Interviewer: The target is a Panacea domain-containing protein from an unclassified Fibrobacter.

Target sequence: MLFNVEKLMGIIACIMKRMDVKSINYMKVIKLMYLSDRLHIDKYDSSISNDEYYSMPHGPVLSRLYNLIMNESCDKFQKEWDKFFLRDGYDIAIRDTSVNEKILELSRAEENTIDEIVDKYGNMDKWDLVNNVAHKLPEWEDPQGSSIPLPLRKIMEALGKDKNEIDAVLAERAVYEKEFA

Starting nanobody, numbered sequentially along the chain: DVQLVESGGGLVQAGGSLRLSCAASGFTLGFYYMYWGRQAPGKGREWVSGIDPFGGVTAYASSVKGRFTISRDNAKNTLYLQMNNLKPEDTALYYCVKVFGIGWGPGGVLSENSYWGQGTQVTVSS

Predicted complex (target, then binder):
């Protein structure tokens, strides 16, 4: 599957709606997004967002989400993001509540995965998420010198997936990306 | 219009100390990993130090570890570098650096996505 900015925004809208908030700390949303993708990979061998991941000092980060929050993405993705979200201090905030319509981009399985993550982690402070959840993930590597790519294989290995299953998933993903790239 | 304006450089005897400041404008410093880099005459750019958005995680080049301390004051939109036990090989233009996108450490600071400020000269006499 390829990255889909509409789905990314749908996931965030789903998280925020479930938490009943109109703004959320940017570090917290990144961690909840990563944990949602991680759980979906555990259950279904695919992420929801299809973002790219990196190990950063405060845990895993979704690269394209991070760039959108920082207003540093490519013009077309940034323009779509800016219709629905804005920065408010250290928070991202909903600019246009019609972003909730993008929740329809999610399957029921994806929504249930997000709901499970919000139920478990949504009330945690951002530093609790970083120190007691993100830093404890076996796939996270402390980036002493530089940010470290966190490929899907490493996440699947940390989840205890079988090597043949991992190889099959990665081969299927590579064919899809080449055909639609 | 991102601007980074360094100050606090000067001439100092070996073993001395200096404190550099970097005034940031055009962006909110507290959102970003921030860095110091330097360039000695006739040499390439060199990463010096980095700090996370909140000041809790720091990293240093091996040549300065234990002698330099990076810090930030997000309320003042200012980055600092305390330099102790200075050596002649520390002589360089010192820059505060913002990296656009994902980047941490030398890979970020030395990339084409880095923005280096105006620089402040540090000269250490033997």
């Amino acid at each position: 599957m390829l990255f889909n900015v509409e789905k990314l925004m749908g996931i965030i809208a789903c998280i925020m709606k479930r938490m009943d908030v109109k703004s959320i700390n940017y570090m917290k949303v990144i961690k909840l997004m990563y944990l949602s993708d991680r759980l979906h990979i555990d259950k279904y061998d695919s992420s929801i967002s299809n973002d790219e991941y990196y190990s950063m000092p405060h845990g895993p980060v979704l690269s394209r989400l991070y760039n959108l929050i920082m207003n540093e993405s490519c013009d077309k993705f940034q323009k779509e993001w800016d219709k629905f979200f804005l920065r408010d201090g250290y928070d991202i905030a909903i600019r246009d509540t019609s972003v909730n319509e993008k929740i329809l981009e999610l399957s029921r399985a994806e929504e249930n995965t997000i709901d499970e993550i919000v139920d478990k982690y949504g009330n945690m402070d951002k530093w609790d998420l970083v120190n007691n959840v993100a830093h404890k993930l076996p796939e996270w590597e402390d980036p002493q010198g530089s940010s470290i790519p966190l490929p899907l294989r490493k996440i699947m290995e940390a989840l205890g997936k079988d090597k043949n299953e991992i190889d099959a998933v990665l081969a299927e993903r590579a064919v899809y990306e080449k055909e639609f790239a | 219009d991102v601007q980074l304006v360094e100050s606090g450089g000067g001439l100092v005897q070996a073993g001395g100390s200096l404190r550099l400041s970097c005034a940031a404008s055009g962006f909110t410093l507290g959102f970003y990993y921030m860095y110091w880099g330097r360039q000695a005459p006739g040499k390439g750019r060199e990463w010096v130090s980095g700090i996370d958005p909140f000041g809790g995680v720091t990293a240093y080049a091996s040549s300065v570890k234990g002698r330099f301390t990076i810090s930030r004051d997000n309320a003042k939109n200012t980055l600092y570098l305390q330099m102790n036990n200075l050596k002649p090989e520390d002589t360089a233009l010192y820059y505060c650096v913002k990296v656009f996108g994902i980047g941490w450490g030398p890979g970020g600071v030395l990339s084409e996505n880095s923005y280096w400020g105006q620089g402040t000269q540090v000269t250490v006499s033997s």

Designer: All structures and binding outcomes here are computed, and none has been checked by experiment.

Interviewer: Are Tyr33Leu and Pro53Val together predicted to make the nanobody bind less effectively?

Designer: Yes, less effectively, so the starting design remains the current lead. Its Tyr33, in CDR1, rests against target Met56 and Pro57, while Pro53 in CDR2 only grazes target Tyr26. The mutant has no reliable placement. Leucine may cover that patch poorly, but either replacement could be responsible.

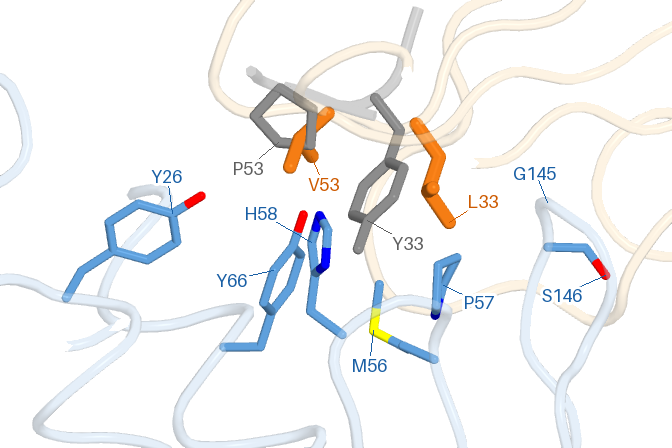
Tyr33Leu and Pro53Val near target Tyr26, Met56 and Pro57, with old side chains gray, new ones orange and target residues blue. Here and below, any dashes link polar atoms that lie close in one sampled model; only those that persist from model to model count as bonds in the text.

Interviewer: How does Trp104Leu compare with the current lead on predicted binding?

Designer: Far behind. This CDR3 tryptophan lies against target Met56, Pro57, Pro143, Ser146 and Ser147, and hydrogen-bonds to the backbone of Pro143 and Ser147. With leucine, the docking becomes uncertain, probably because a smaller side chain cannot span both loops.

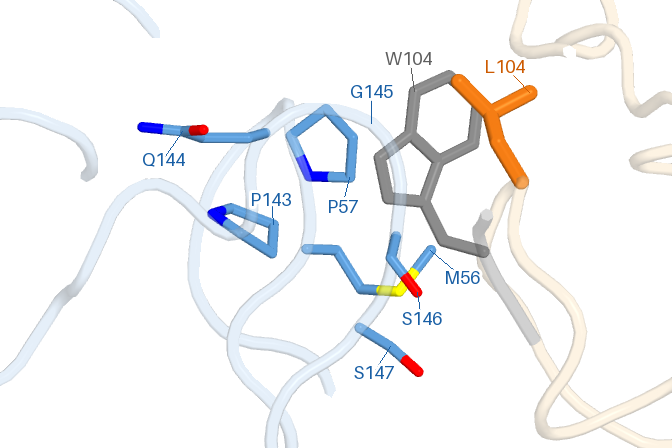
Trp104Leu beside target Met56, Pro57 and Pro143 through Ser147.

Interviewer: Is binding expected to be stronger or weaker with Asp52Asn?

Designer: Much weaker. Asp52 in CDR2 hydrogen-bonds to target His58, and the mutant finds no dependable binding position. Asparagine is nearly the same size but neutral, which suggests that the carboxylate matters.

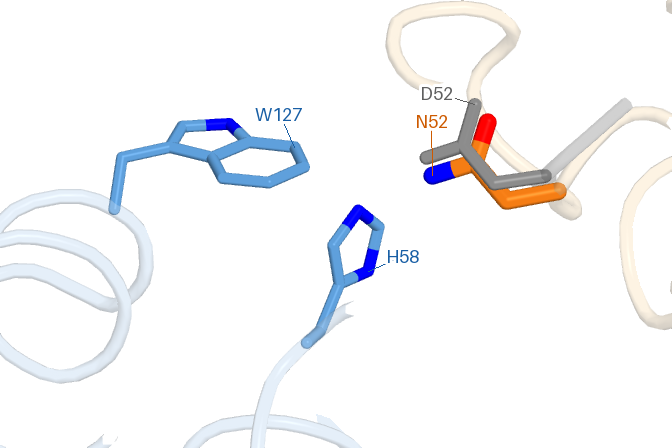
Asp52Asn with target His58 and Trp127.

Interviewer: True or false: Gly30Ser, Phe31Ile, Asp52Glu and Val57Tyr together favor predicted binding.

Designer: True, and this becomes the current lead. Ser30 forms a backbone hydrogen bond to target Tyr90, which glycine only brushed. Ile31 keeps target Arg87 and Tyr90, exchanging Gly89 for Met70. Glu52 preserves the His58 bond. Tyr57 still meets target Pro57, but its longer, hydroxyl-tipped side chain also reaches Asp142 and Gln144 for hydrogen bonds. The credit belongs to the set.

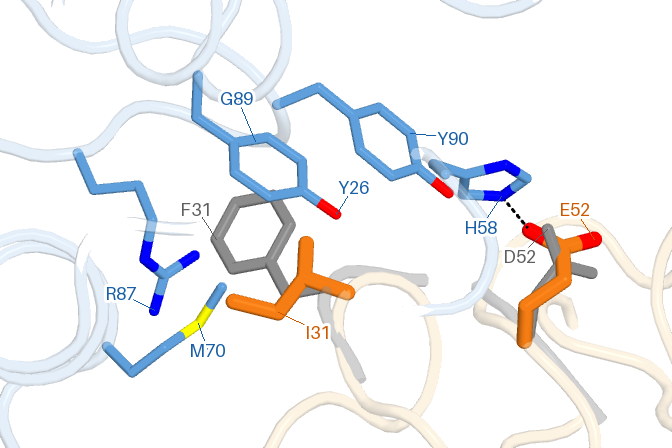
Phe31Ile and Asp52Glu with target His58, Met70, Arg87 and Tyr90.

Interviewer: Does Thr58Gly reduce predicted binding?

Designer: Yes, sharply, leaving no convincing complex. The nanobody's Thr58 has no lasting contact with the target, so contacts don't explain this. Glycine might loosen the end of CDR2 beside Tyr57.

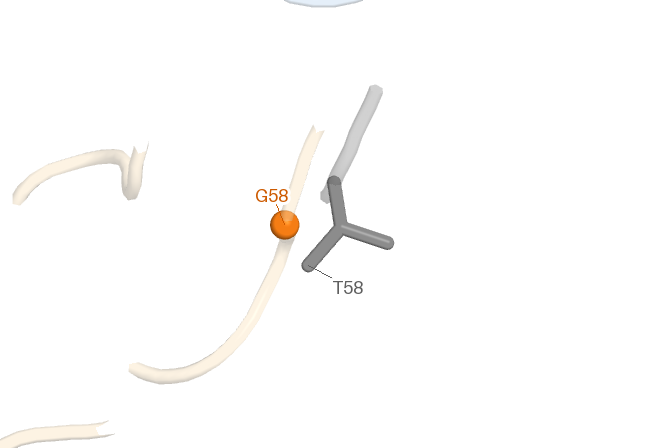
Thr58Gly, with no target residue close enough to draw.

Interviewer: Where does Ala59His with Gly101His stand against the current lead?

Designer: Behind it in the predictions. Ala59 in CDR2 just skims target Gln144, whereas His59 meets Pro57 and hydrogen-bonds to His58. In CDR3, His101 touches target Glu72 but lacks glycine's backbone hydrogen bond to it. The nanobody also sits differently, so the new contacts may reflect a less favorable arrangement.

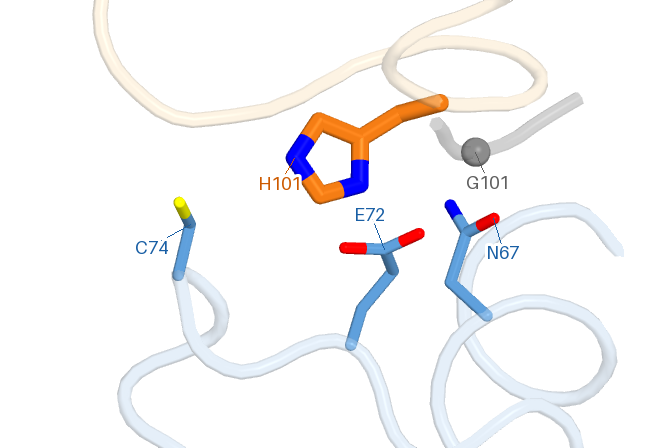
Gly101His with target Asn67, Glu72 and Cys74.

Interviewer: Take Tyr33Met with Glu52His: stronger or weaker?

Designer: Predicted to be much weaker, with no settled binding mode. The ring against target Met56 and Pro57 becomes a flexible chain, and the acidic partner of His58 disappears. Either loss could matter.

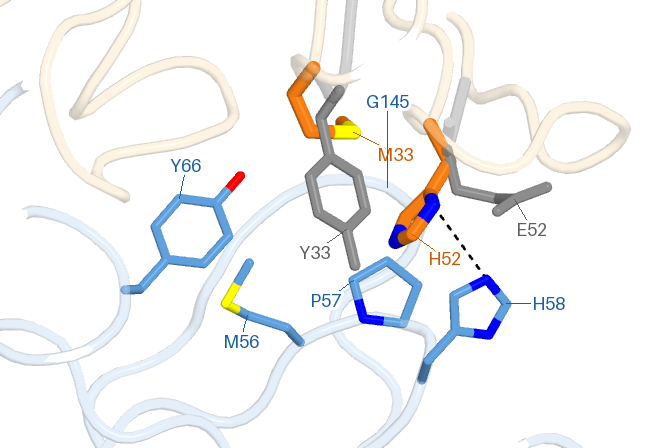
Tyr33Met and Glu52His with target Met56, Pro57 and His58.

Interviewer: True or false: Tyr57Asn with Ile102Tyr is expected to help binding.

Designer: False; modelled binding falls steeply and the placement is unreliable. Asparagine may be too short to bridge target Pro57, Asp142 and Gln144. Ile102 in CDR3 nestles among target Tyr54, Met56, Val61, Ser63 and Tyr66, a largely hydrophobic site that tyrosine could overcrowd. The two effects can't be separated.

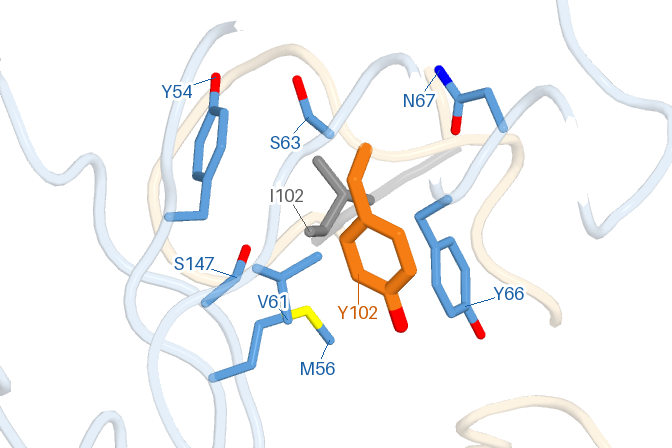
Ile102Tyr among target Tyr54, Met56, Val61, Ser63 and Tyr66.

Interviewer: Do Ile31Arg, Pro53Tyr, Phe100Leu and Gly101Ala make a less effective binder?

Designer: Yes, far less effective by prediction, without a trustworthy docking. Arg31 would bring positive charge near target Arg87, and Tyr53 adds bulk where proline just reaches Tyr26. Leu100 and Ala101 alter residues that hold target Glu72 through packing and a backbone hydrogen bond. No single cause is isolated.

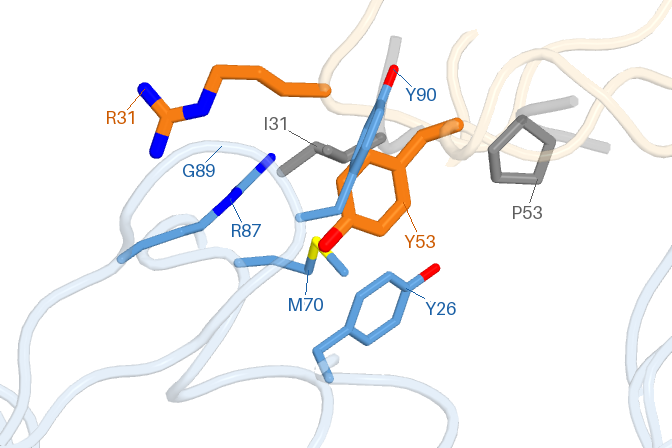
Ile31Arg and Pro53Tyr with target Tyr26, Met70, Arg87 and Tyr90.

Interviewer: How does Tyr33Asn alone stack up?

Designer: Far behind the current lead in predicted binding, with no well-defined complex. Small, polar asparagine is probably a poor cover for target Met56 and Pro57. This time position 33 is isolated, which supports a need for a broad contact surface there.

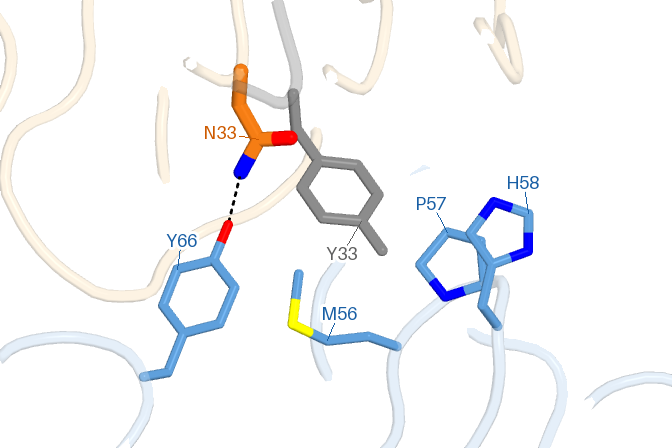
Tyr33Asn with target Met56, Pro57, His58 and Tyr66.

Interviewer: Which word fits Glu52Asp with Gly107Asp, stronger or weaker?

Designer: Stronger in the model, and both carry forward. The restored Asp52 holds target His58 as glutamate did. Gly107 has no consistent contact by this stage, while Asp107 lightly touches target Ser146 and Ser147. Elsewhere, Tyr57 gains a hydrogen bond to the backbone of target Gln144, and Trp104 loses its bond to Pro143. These shifts don't reveal which replacement helps.

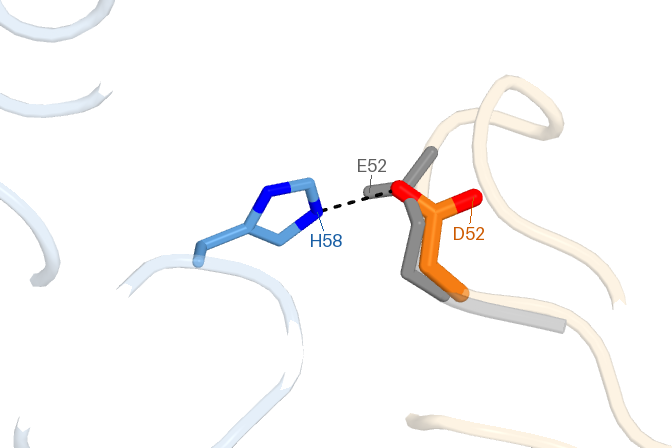
Glu52Asp beside target His58.

Interviewer: True or false: Tyr32Phe with Asp52Gly would favor binding.

Designer: False; it is predicted to disfavor binding heavily, and no clear placement emerges. Tyr32, which leans on target Met70, loses only its hydroxyl, while glycine removes the whole side chain bonding to His58. The latter looks likelier to matter given Asp52Asn, though this pair cannot prove it.

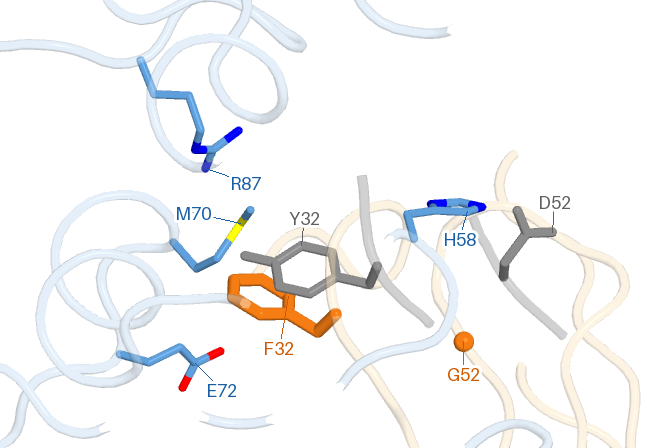
Tyr32Phe and Asp52Gly with target His58, Met70, Glu72 and Arg87.

Interviewer: Does Ile31Phe weaken predicted binding?

Designer: Yes. Restoring phenylalanine keeps target Arg87 and Tyr90 and regains Gly89, but gives up Met70. Isoleucine is therefore preferred in this background, perhaps because its branched shape fits better against the methionine.

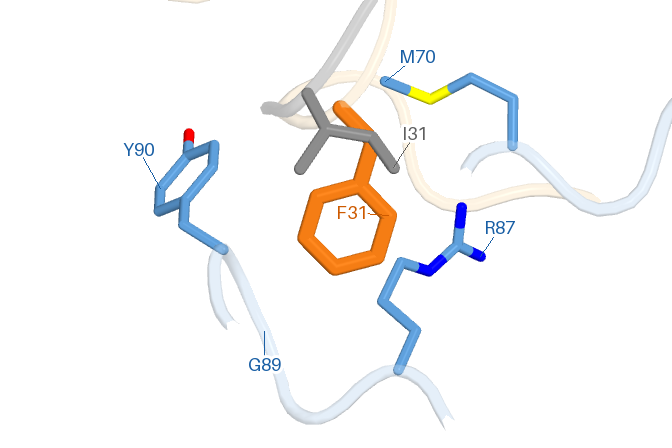
Ile31Phe with target Met70, Arg87, Gly89 and Tyr90.

Interviewer: How does Pro106Tyr measure up to the current lead?

Designer: It is predicted to be ahead, and takes over. Both residues lie against target Gly145 and Ser146, but Tyr106 adds a backbone-to-backbone hydrogen bond with Gly145. Proline has no amide hydrogen to donate, so the gain may owe more to the backbone than to the ring. Neighboring Asp107 also gains a bond to the backbone of target Ser147.

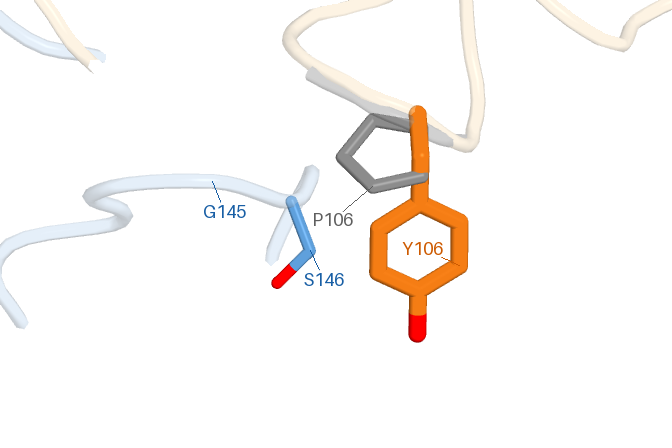
Pro106Tyr with target Gly145 and Ser146.

Interviewer: Stronger or weaker with Ser30Thr, Tyr33Phe, Tyr57Arg and Phe100Trp?

Designer: Much weaker, the prediction says, although many contacts survive. Thr30 keeps the bond to target Tyr90, Phe33 still covers Met56 and Pro57, and Trp100 still meets Glu72. Arg57 forms a salt bridge with target Asp142 and bonds to the Pro57 backbone, but loses Gln144.

Elsewhere, the nanobody's Asn74 gains a bond to target Tyr90, and Trp104 and Asp107 gain packing on Ser147 and Ser146, respectively. However, framework Trp47 leaves target Gly145, and Trp104 loses its Gln144 packing and a backbone bond to Ser147. A disturbed grip on that loop may explain the drop, but no one replacement can be blamed.

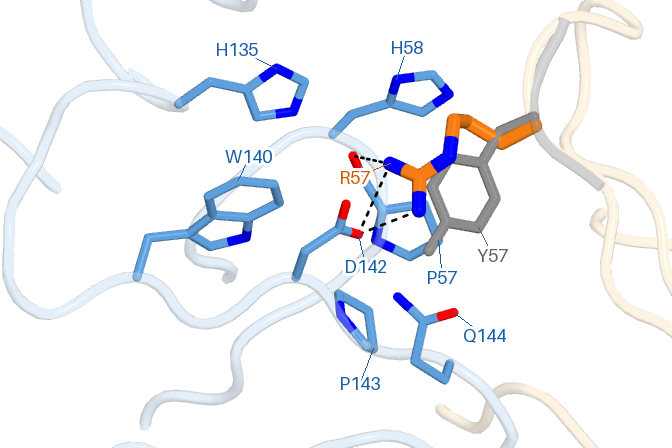
Tyr57Arg with target Pro57, Asp142, Pro143 and Gln144.

Interviewer: True or false: Gly103Lys favors predicted binding.

Designer: False; it is about unchanged, and the current lead stays. Gly103 in CDR3 grazes target Met56 and Ser147, and lysine grazes only Ser147. Ile102 loses a backbone hydrogen bond to target Asn67, with little apparent cost.

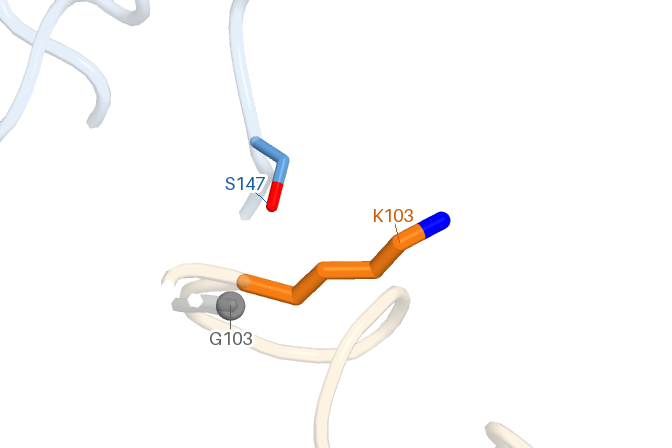
Gly103Lys near target Ser147.

Interviewer: Which design comes out best overall?

Designer: The one carrying Gly30Ser, Phe31Ile, Val57Tyr, Pro106Tyr and Gly107Asp. Its predicted binding is far better than the starting design's, and its interface is modelled with confidence.

Final sequence: DVQLVESGGGLVQAGGSLRLSCAASGFTLSIYYMYWGRQAPGKGREWVSGIDPFGGYTAYASSVKGRFTISRDNAKNTLYLQMNNLKPEDTALYYCVKVFGIGWGYDGVLSENSYWGQGTQVTVSS

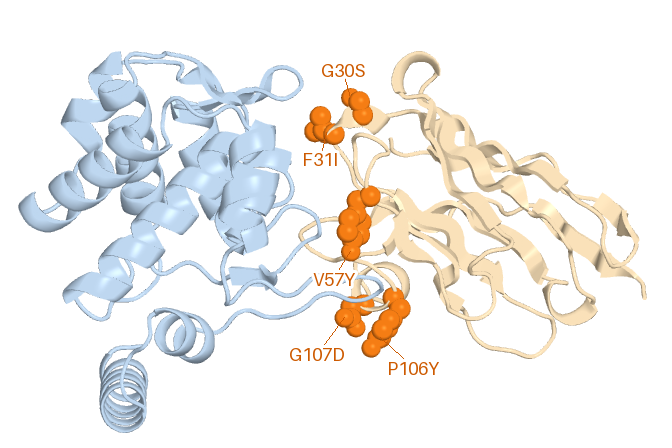
The whole final complex, with the target pale blue, the nanobody pale orange and side chains that differ from the start as orange spheres.

Interviewer: What does this target want from a binder?

Designer: The predictions favor large aromatics, Tyr33 and Trp104, over target Met56 and Pro57, and an acid at binder position 52 facing His58. They favor isoleucine over phenylalanine at 31, against target Met70, Arg87 and Tyr90. The target loop from Asp142 to Ser147 seems to reward hydrogen bonding, especially to its backbone, supplied by Tyr57, Trp104, Tyr106 and Asp107.

The best design also keeps Ile102 in its hydrophobic site, Phe54 against target Met27, Tyr90 and Trp127, and Lys98, Phe100 and Gly101 around target Glu72, though none of these is tested alone. The predictions argue against a small polar residue at 33, shrinking Trp104, neutralizing position 52, proline at 106, and glycine at 58, even though that position makes no steady contact.